# A nanobody against a gammaproteobacterial helix-turn-helix protein

Target, a helix-turn-helix domain-containing protein: IPADPLVGIHEHPAQPWSLESLAARAGMSRSAFARSFHDTVGCTPGQYLQDWRIALVQRGLRQGRPLKQLADEVGYAGEAALSRAFKAQVGHSPRMWRKSSL

Starting nanobody: QVQLQESGGGLVQAGGSLRLSCAASGSTLGIKFMGWYRQAPGKEREQVAGIELFDDTNYADSVKGRFTISRDNDTVYLQMNSLKPEDTAVYYCAARVFGSSSGADDPDYWGQGTQVTVSS

Predicted structure:
């Protein structure tokens, strides 16, 4: 798989990336891109993006940054949307996770 | 799918050094964590060192200052200095990947292990 889609996600996590836009960045059709991404990365592009956004939020929380700012930076509509996604992925709300991680 | 292959274990005298290597293959672009765990006979497996996203490293208190984890592409190393008999264990390489359904801290893939024996 070309590196351009991963670089796009890593450098621009807030962009509303889609299968189409990532595939276009790779110069591939949607179906070819989805298959190639799964074979080389091991998950779907959507799962990757979600995990990357949550990893960035975790780093920001350790640095003491506010959840509202982090939600905007990684492309969530607001704190509530981020909190739902965070709890689903991590198993704890961001507030609970920050306390147990610090 | 990820495969992990450890090497570099062996017998060494107390105070000596060893360097462990772990080569990852397969869907390696999906690896978000690689680390070393160890298990001594009759004890639970414990994390020794890890490299997370953004190259953040962490170490168990028992090895801080003596062990160093590093990464070169898909290979992770554990430099073990000032070895003590209590470091004797089977050392396992482990990885956590993007998109995993396992627990947040549980590795998704494990190597076969390599024996480290430190004699006094």
């Amino acid at each position: 798989i070309p590196a351009d889609p991963l670089v796009g996600i890593h450098e621009h996590p807030a962009q509303p990336w889609s299968l189409e836009s990532l595939a276009a960045r790779a110069g591939m059709s949607r179906s070819a891109f989805a298959r190639s991404f799964h074979d080389t990365v091991g998950c779907t592009p959507g799962q990757y993006l979600q995990d990357w956004r949550i990893a960035l939020v975790q780093r920001g929380l350790r640095q003491g940054r506010p959840l509202k700012q982090l939600a905007d930076e990684v492309g969530y509509a607001g704190e509530a949307a981020l909190s739902r996604a965070f709890k689903a992925q991590v198993g704890h709300s961001p507030r609970m996770w920050r306390k147990s991680s610090l | 799918q990820v495969q992990l292959q450890e090497s570099g274990g062996g017998l060494v005298q107390a105070g000596g050094s060893l360097r462990l290597s772990c080569a990852a293959s397969g869907s390696t672009l999906g690896i978000k964590f690689m680390g070393w765990y160890r298990q001594a006979p009759g004890k639970e497996r414990e994390q020794v060192a890890g490299i997370e996203l953004f190259d953040d490293t962490n170490y168990a208190d028992s090895v801080k200052g003596r062990f160093t984890i590093s990464r070169d592409n898909d290979t992770v190393y554990l430099q073990m200095n000032s070895l003590k008999p209590e470091d004797t264990a089977v050392y396992y390489c482990a990885a956590r990947v993007f998109g995993s359904s396992s627990g947040a801290d549980d590795p998704d893939y494990w190597g076969q292990g390599t024996q480290v024996t430190v004699s006094s």

All structures and effects here were predicted, and no binding was measured. Residues are numbered sequentially along each chain, and substitutions always refer to the binder.

## The site

The starting binder's CDR1 lay near target Thr40 and Val41, with its Lys32 forming a salt bridge to target Asp51. In CDR2, Leu53 and Phe54 met target Trp52, and Phe54 also reached target Ala55, Leu56 and Arg59. In CDR3, Phe98 rested on target Tyr48, Asp51 and Trp52, while the Gly99 backbone hydrogen-bonded to that aspartate.

## Contacts around target Val90 and Val41

Round 1 tested p.Ala104Pro, which tended to leave predicted binding alone. The alanine had no steady contact, whereas proline touched target Val90, and binder Asp56 gained a salt bridge to target Arg62. These additions brought no clear benefit, and alanine stayed.

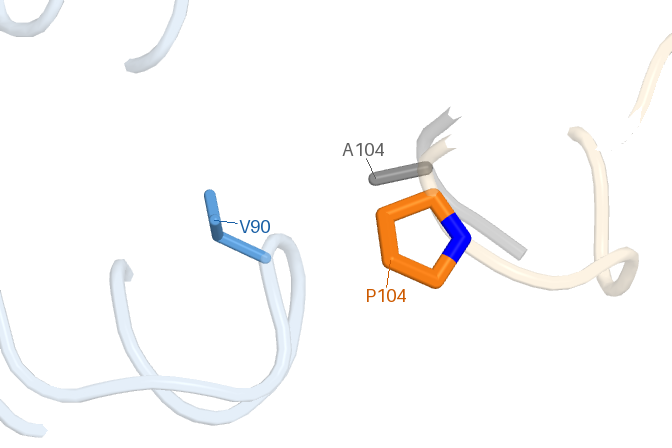
p.Ala104Pro beside target Val90, with the old side chain gray, the new one orange and target residues blue. In every panel, a dashed line is a polar contact in that particular model; some don't hold up in repeat predictions, and the text doesn't count them.

In round 2, p.Gly30Met rendered the binder far less potent in the prediction. Glycine had only grazed target Thr40 and Val41, and methionine left no reliable pose. A long side chain may not have fitted this arrangement.

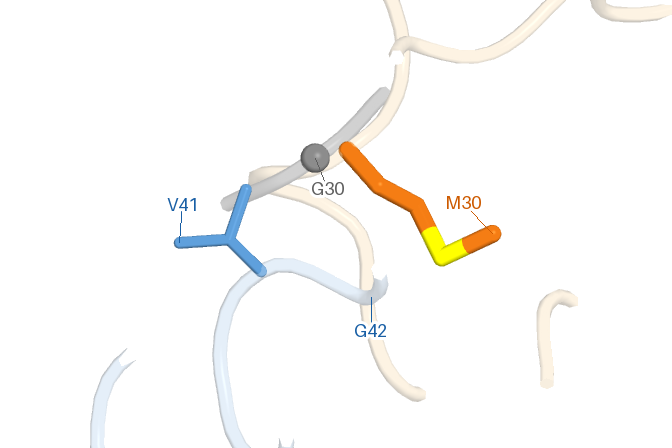
p.Gly30Met with target Val41 and Gly42.

For round 3's p.Gly30Met/p.Glu52Trp variant, predicted affinity improved, making it the running best. Binder Glu52 had scarcely reached target Arg62, but tryptophan lay against target Gln58, Val90 and Trp97. The binder shifted: Met30 settled on target Val41, Lys32 gained a hydrogen bond to target Gln89, Leu53 reached target Ala55, and Ser27 lost its contacts. Since methionine alone had fared badly, the indole probably supported a pose that could accommodate it.

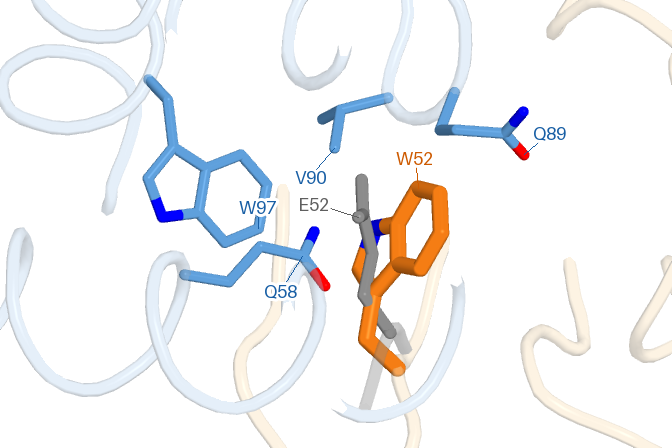
p.Glu52Trp with target Gln58, Gln89, Val90 and Trp97.

## CDR2 and CDR3 along the target helices

Following p.Leu53Tyr/p.Thr57Gln in round 4, the binder was predicted to bind far less tightly. Tyr53 kept target Trp52 but traded Ala55 for His10, and Gln57 lacked threonine's backbone hydrogen bond to target Arg62. The pose moved, pulling binder Trp52 off target Val90 and Trp97. Neither substitution could be blamed individually.

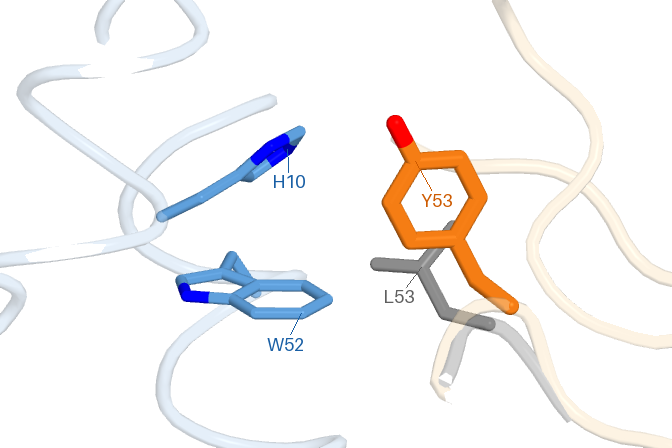
p.Leu53Tyr with target His10 and Trp52.

Round 5 introduced p.Gly99Arg, which greatly worsened predicted binding. In place of glycine's backbone bond, arginine made a salt bridge to target Asp51 and hydrogen bonds to target Gln47, Gln50 and Gln89. However, the binder shifted, and its Lys32 lost both Asp51 and Gln89. The new contacts apparently could not repay that disruption.

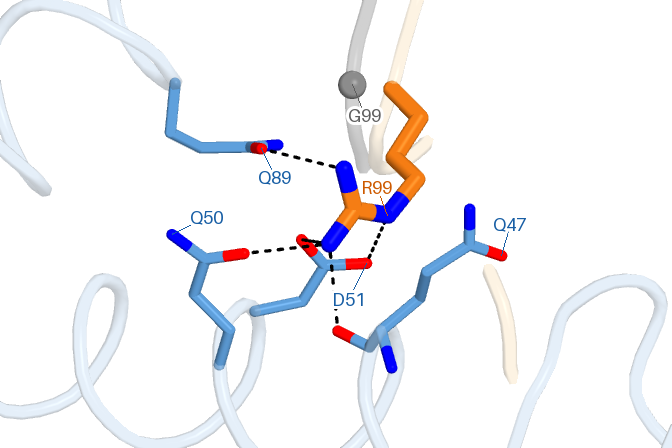
p.Gly99Arg with target Gln47, Gln50, Asp51 and Gln89.

In round 6, p.Gly99Ala left the modelled binder far less potent than the running best, with no dependable pose. Even a methyl group seemed too much where the backbone approached target Asp51. Tight space, or a conformation favoring glycine, would also account for the arginine result.

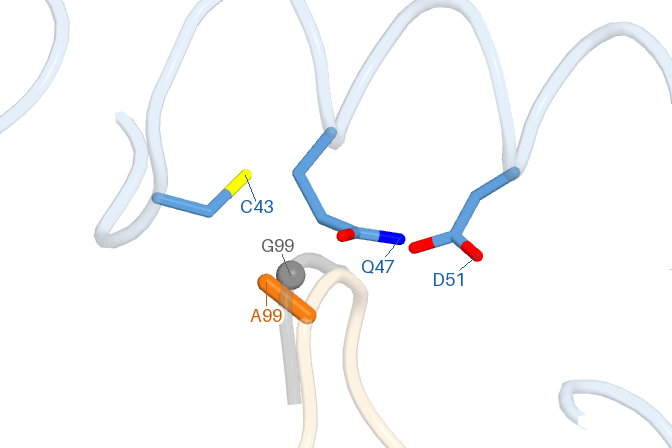
p.Gly99Ala with target Cys43, Gln47 and Asp51.

For round 7's p.Asn58Ile variant, computed affinity rose, and it became the running best. Asparagine had touched target Trp97, while isoleucine lay against target His92 and Ser100. A branched nonpolar group probably covered this surface with a smaller desolvation cost, outweighing binder Lys64's lost contact with target Leu102.

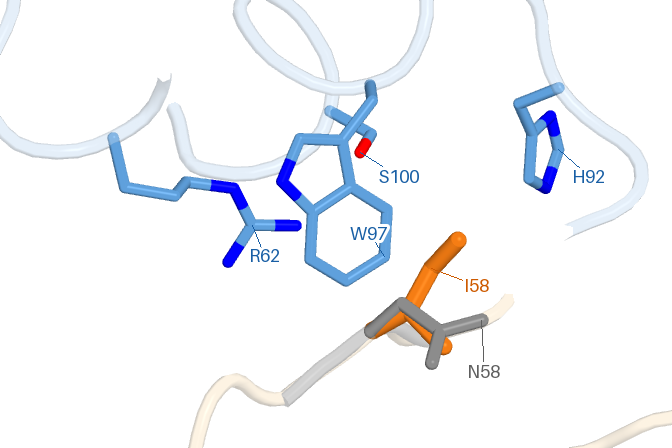
p.Asn58Ile with target Arg62, His92, Trp97 and Ser100.

After p.Gly99Asn/p.Ser100Ala in round 8, much weaker binding was predicted, and no credible pose emerged. Binder Ser100 had only brushed target Asp51 and Gln89. Losing Gly99 was the likelier cause, given the earlier single substitutions, although this pair could not establish it.

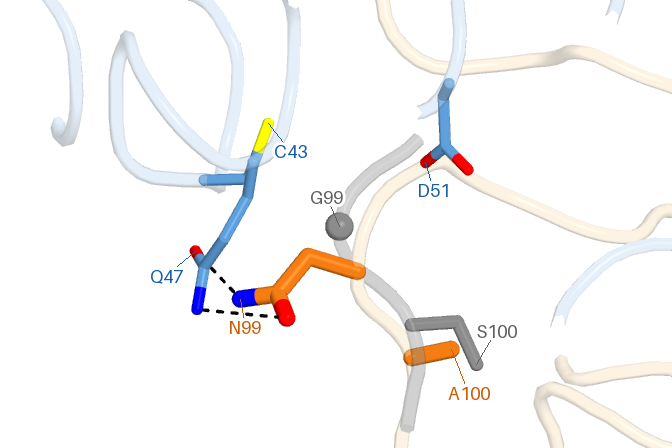
p.Gly99Asn/p.Ser100Ala with target Cys43, Gln47 and Asp51.

Round 9 brought p.Leu53Arg, which sharply worsened predicted binding. Like tyrosine, arginine exchanged target Ala55 for His10 and came with a shifted pose. Binder Trp52 left target Gln58 and Val90, and binder Lys32 lost target Gln89. Both results suggested that a compact hydrophobic residue at position 53 kept its neighbors in register.

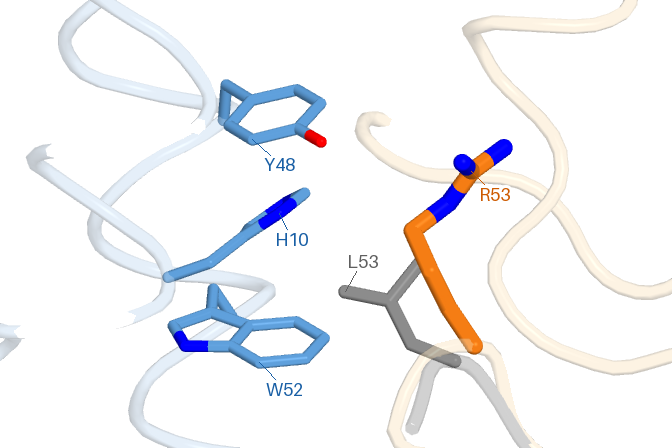
p.Leu53Arg with target His10, Tyr48 and Trp52.

In round 10, p.Ile58Val/p.Gly99Ser made the binder far less potent by prediction. With no trustworthy pose, neither isoleucine's contacts with target His92 and Ser100 nor glycine's bond to target Asp51 could be followed. The result fitted the pattern at position 99 and revealed little about valine.

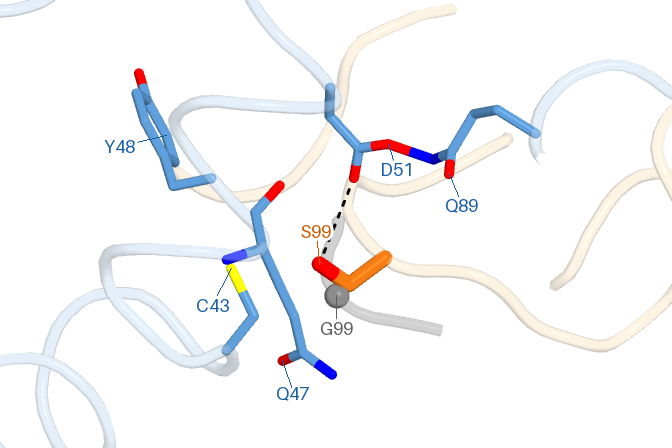
p.Gly99Ser with target Cys43, Gln47, Tyr48, Asp51 and Gln89.

For round 11's p.Phe98Pro variant, predicted affinity declined steeply. Phenylalanine had covered target Tyr48 and Asp51, but proline touched only target Cys43. Losing the aromatic surface probably mattered, and proline may also have distorted the backbone next to binder Gly99.

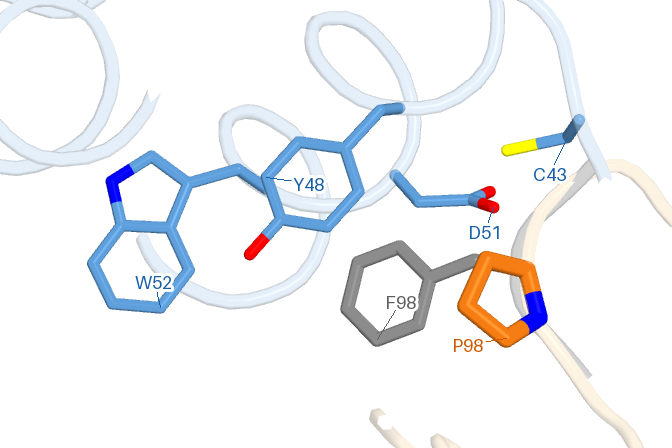
p.Phe98Pro with target Cys43, Tyr48, Asp51 and Trp52.

## Polar contacts and aromatic surfaces

Following p.Asp56Asn in round 12, the binder was expected to bind more tightly and became the running best. Both side chains rested on target Trp97. Binder Tyr59 gained a backbone-to-backbone hydrogen bond with target Ser100, while Leu53 lost touch with target Trp52. A neutral amide may have been easier to bury against the indole than a carboxylate.

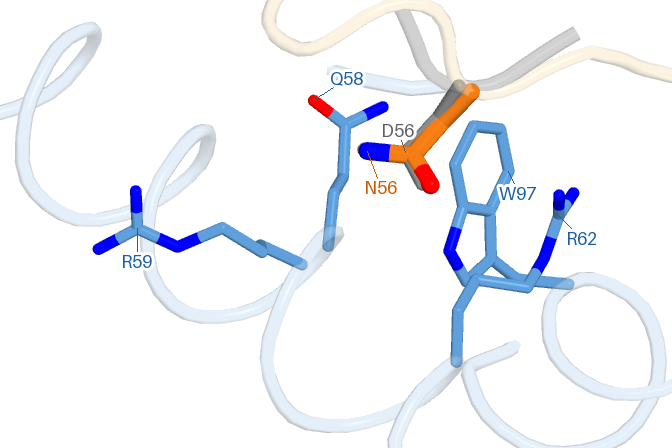
p.Asp56Asn with target Gln58, Arg59, Arg62 and Trp97.

Round 13 examined p.Lys32Glu, which severely worsened predicted binding and left the pose uncertain. Lysine had paired with target Asp51 and hydrogen-bonded to target Gln89. Glutamate presumably replaced attraction to the aspartate with repulsion.

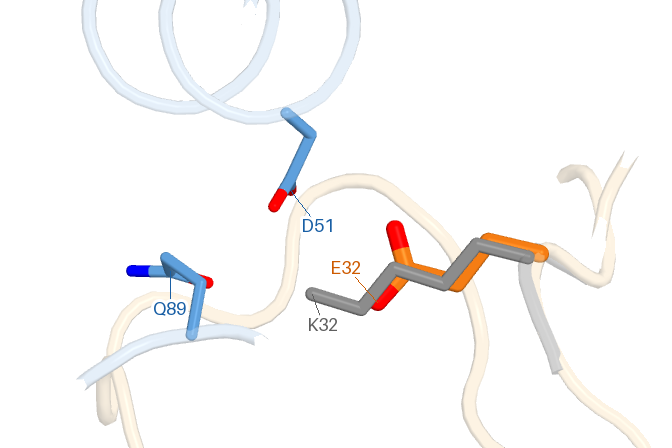
p.Lys32Glu with target Asp51 and Gln89.

In round 14, p.Phe54Trp left the binder about equally potent in the model. Tryptophan retained target Trp52, Ala55 and Arg59 but lost Leu56, and binder Leu53 slipped off target Ala55. The larger ring seemed tolerated without adding anything, so phenylalanine stayed.

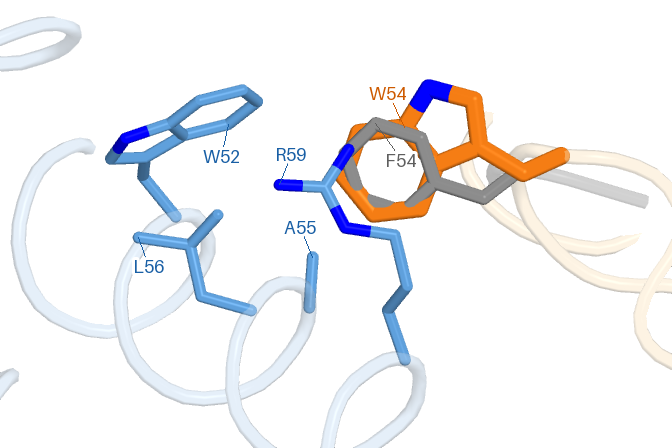
p.Phe54Trp with target Trp52, Ala55, Leu56 and Arg59.

For round 15's p.Phe54Leu variant, computed affinity fell greatly. Leucine touched the same target residues as phenylalanine, so its partners alone did not explain the drop. Nearby contacts rearranged, with binder Thr57 losing its backbone bond to target Arg62 and binder Asp55 gaining one. Together with the tryptophan result, this suggested a need for a flat aromatic face.

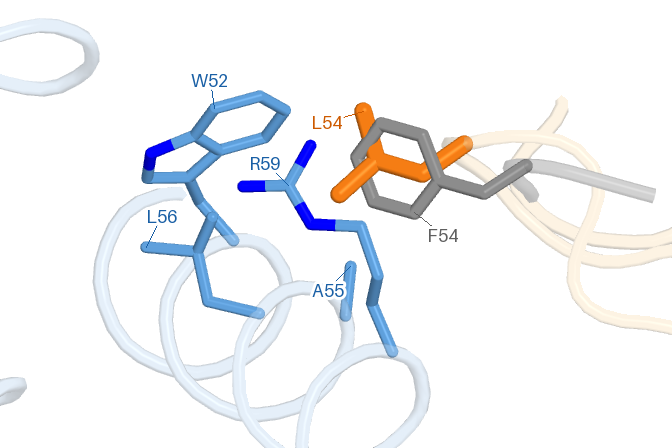
p.Phe54Leu with target Trp52, Ala55, Leu56 and Arg59.

With p.Phe98Leu/p.Gly99Gln in round 16, the binder was predicted to bind much less tightly and had no convincing pose. The original pair had supplied a ring against target Tyr48 and backbone bonds to target Gln47 and Asp51. Losing glycine could have sufficed, so leucine's own effect remained unknown.

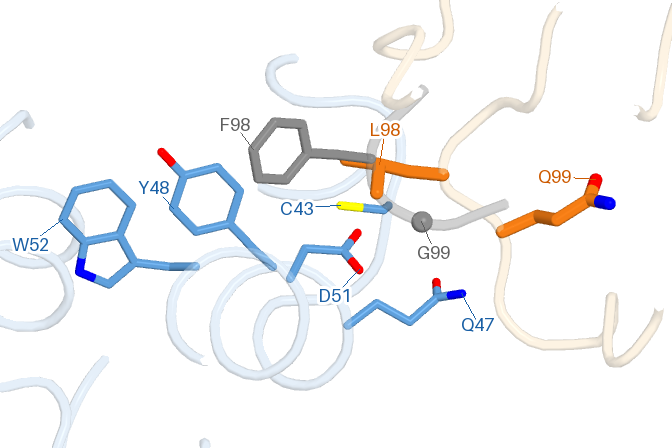
p.Phe98Leu/p.Gly99Gln with target Cys43, Gln47, Tyr48, Asp51 and Trp52.

Round 17 tested p.Trp52Ser, which greatly weakened predicted binding. Serine kept target Trp97 but lost Gln58 and Val90, and binder Met30 came off target Tyr48. This isolated position 52, supporting the inference that its broad indole anchored the pose.

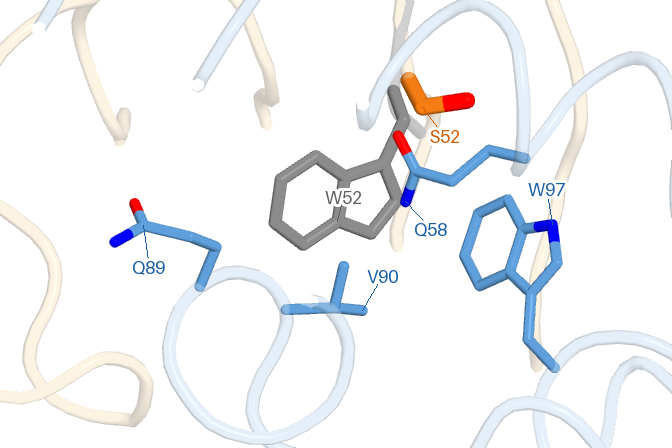
p.Trp52Ser with target Gln58, Gln89, Val90 and Trp97.

## The resulting interface

The overall best design, from round 12, carried p.Gly30Met/p.Glu52Trp/p.Asp56Asn/p.Asn58Ile. It was predicted to bind far better than the starting nanobody, with a confidently modelled interface.

Its sequence: QVQLQESGGGLVQAGGSLRLSCAASGSTLMIKFMGWYRQAPGKEREQVAGIWLFDNTIYADSVKGRFTISRDNDTVYLQMNSLKPEDTAVYYCAARVFGSSSGADDPDYWGQGTQVTVSS

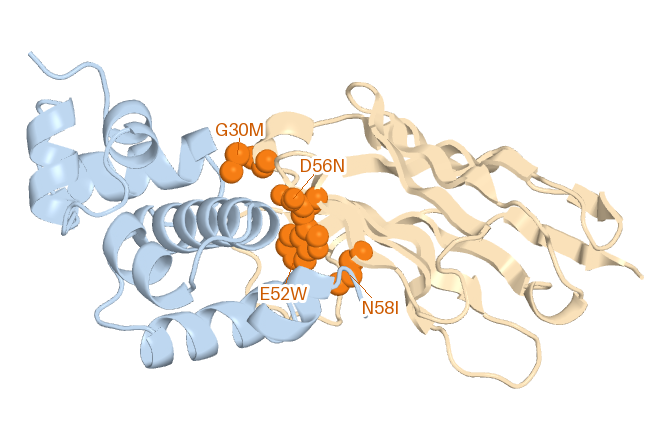
The whole final complex, with the target pale blue, the binder pale orange and side chains differing from the start as orange spheres.

## What this target wants from a binder

The predictions favored a binder with tryptophan at 52, spanning target Gln58, Val90 and Trp97, and an aromatic ring at 54 over target Trp52, Ala55, Leu56 and Arg59. Compact leucine suited position 53, beside target Ala55. Toward the target's C-terminal end, they favored neutral asparagine at 56 and hydrophobic isoleucine at 58, with binder Tyr59 making backbone bonds to target Ser100 and Leu102.

Around target Asp51, the preferred binder residues were positively charged Lys32, aromatic Phe98 and Gly99, whose backbone bonded directly to the target. Met30, against target Val41 and Tyr48, was favored only alongside binder Trp52.

The predictions argued against any of the tested side chains at 99, a negative charge at 32, a small residue at 52, large polar residues at 53, leucine at 54 and proline at 98. New contacts were a poor trade when they displaced the binder's Lys32 or Trp52.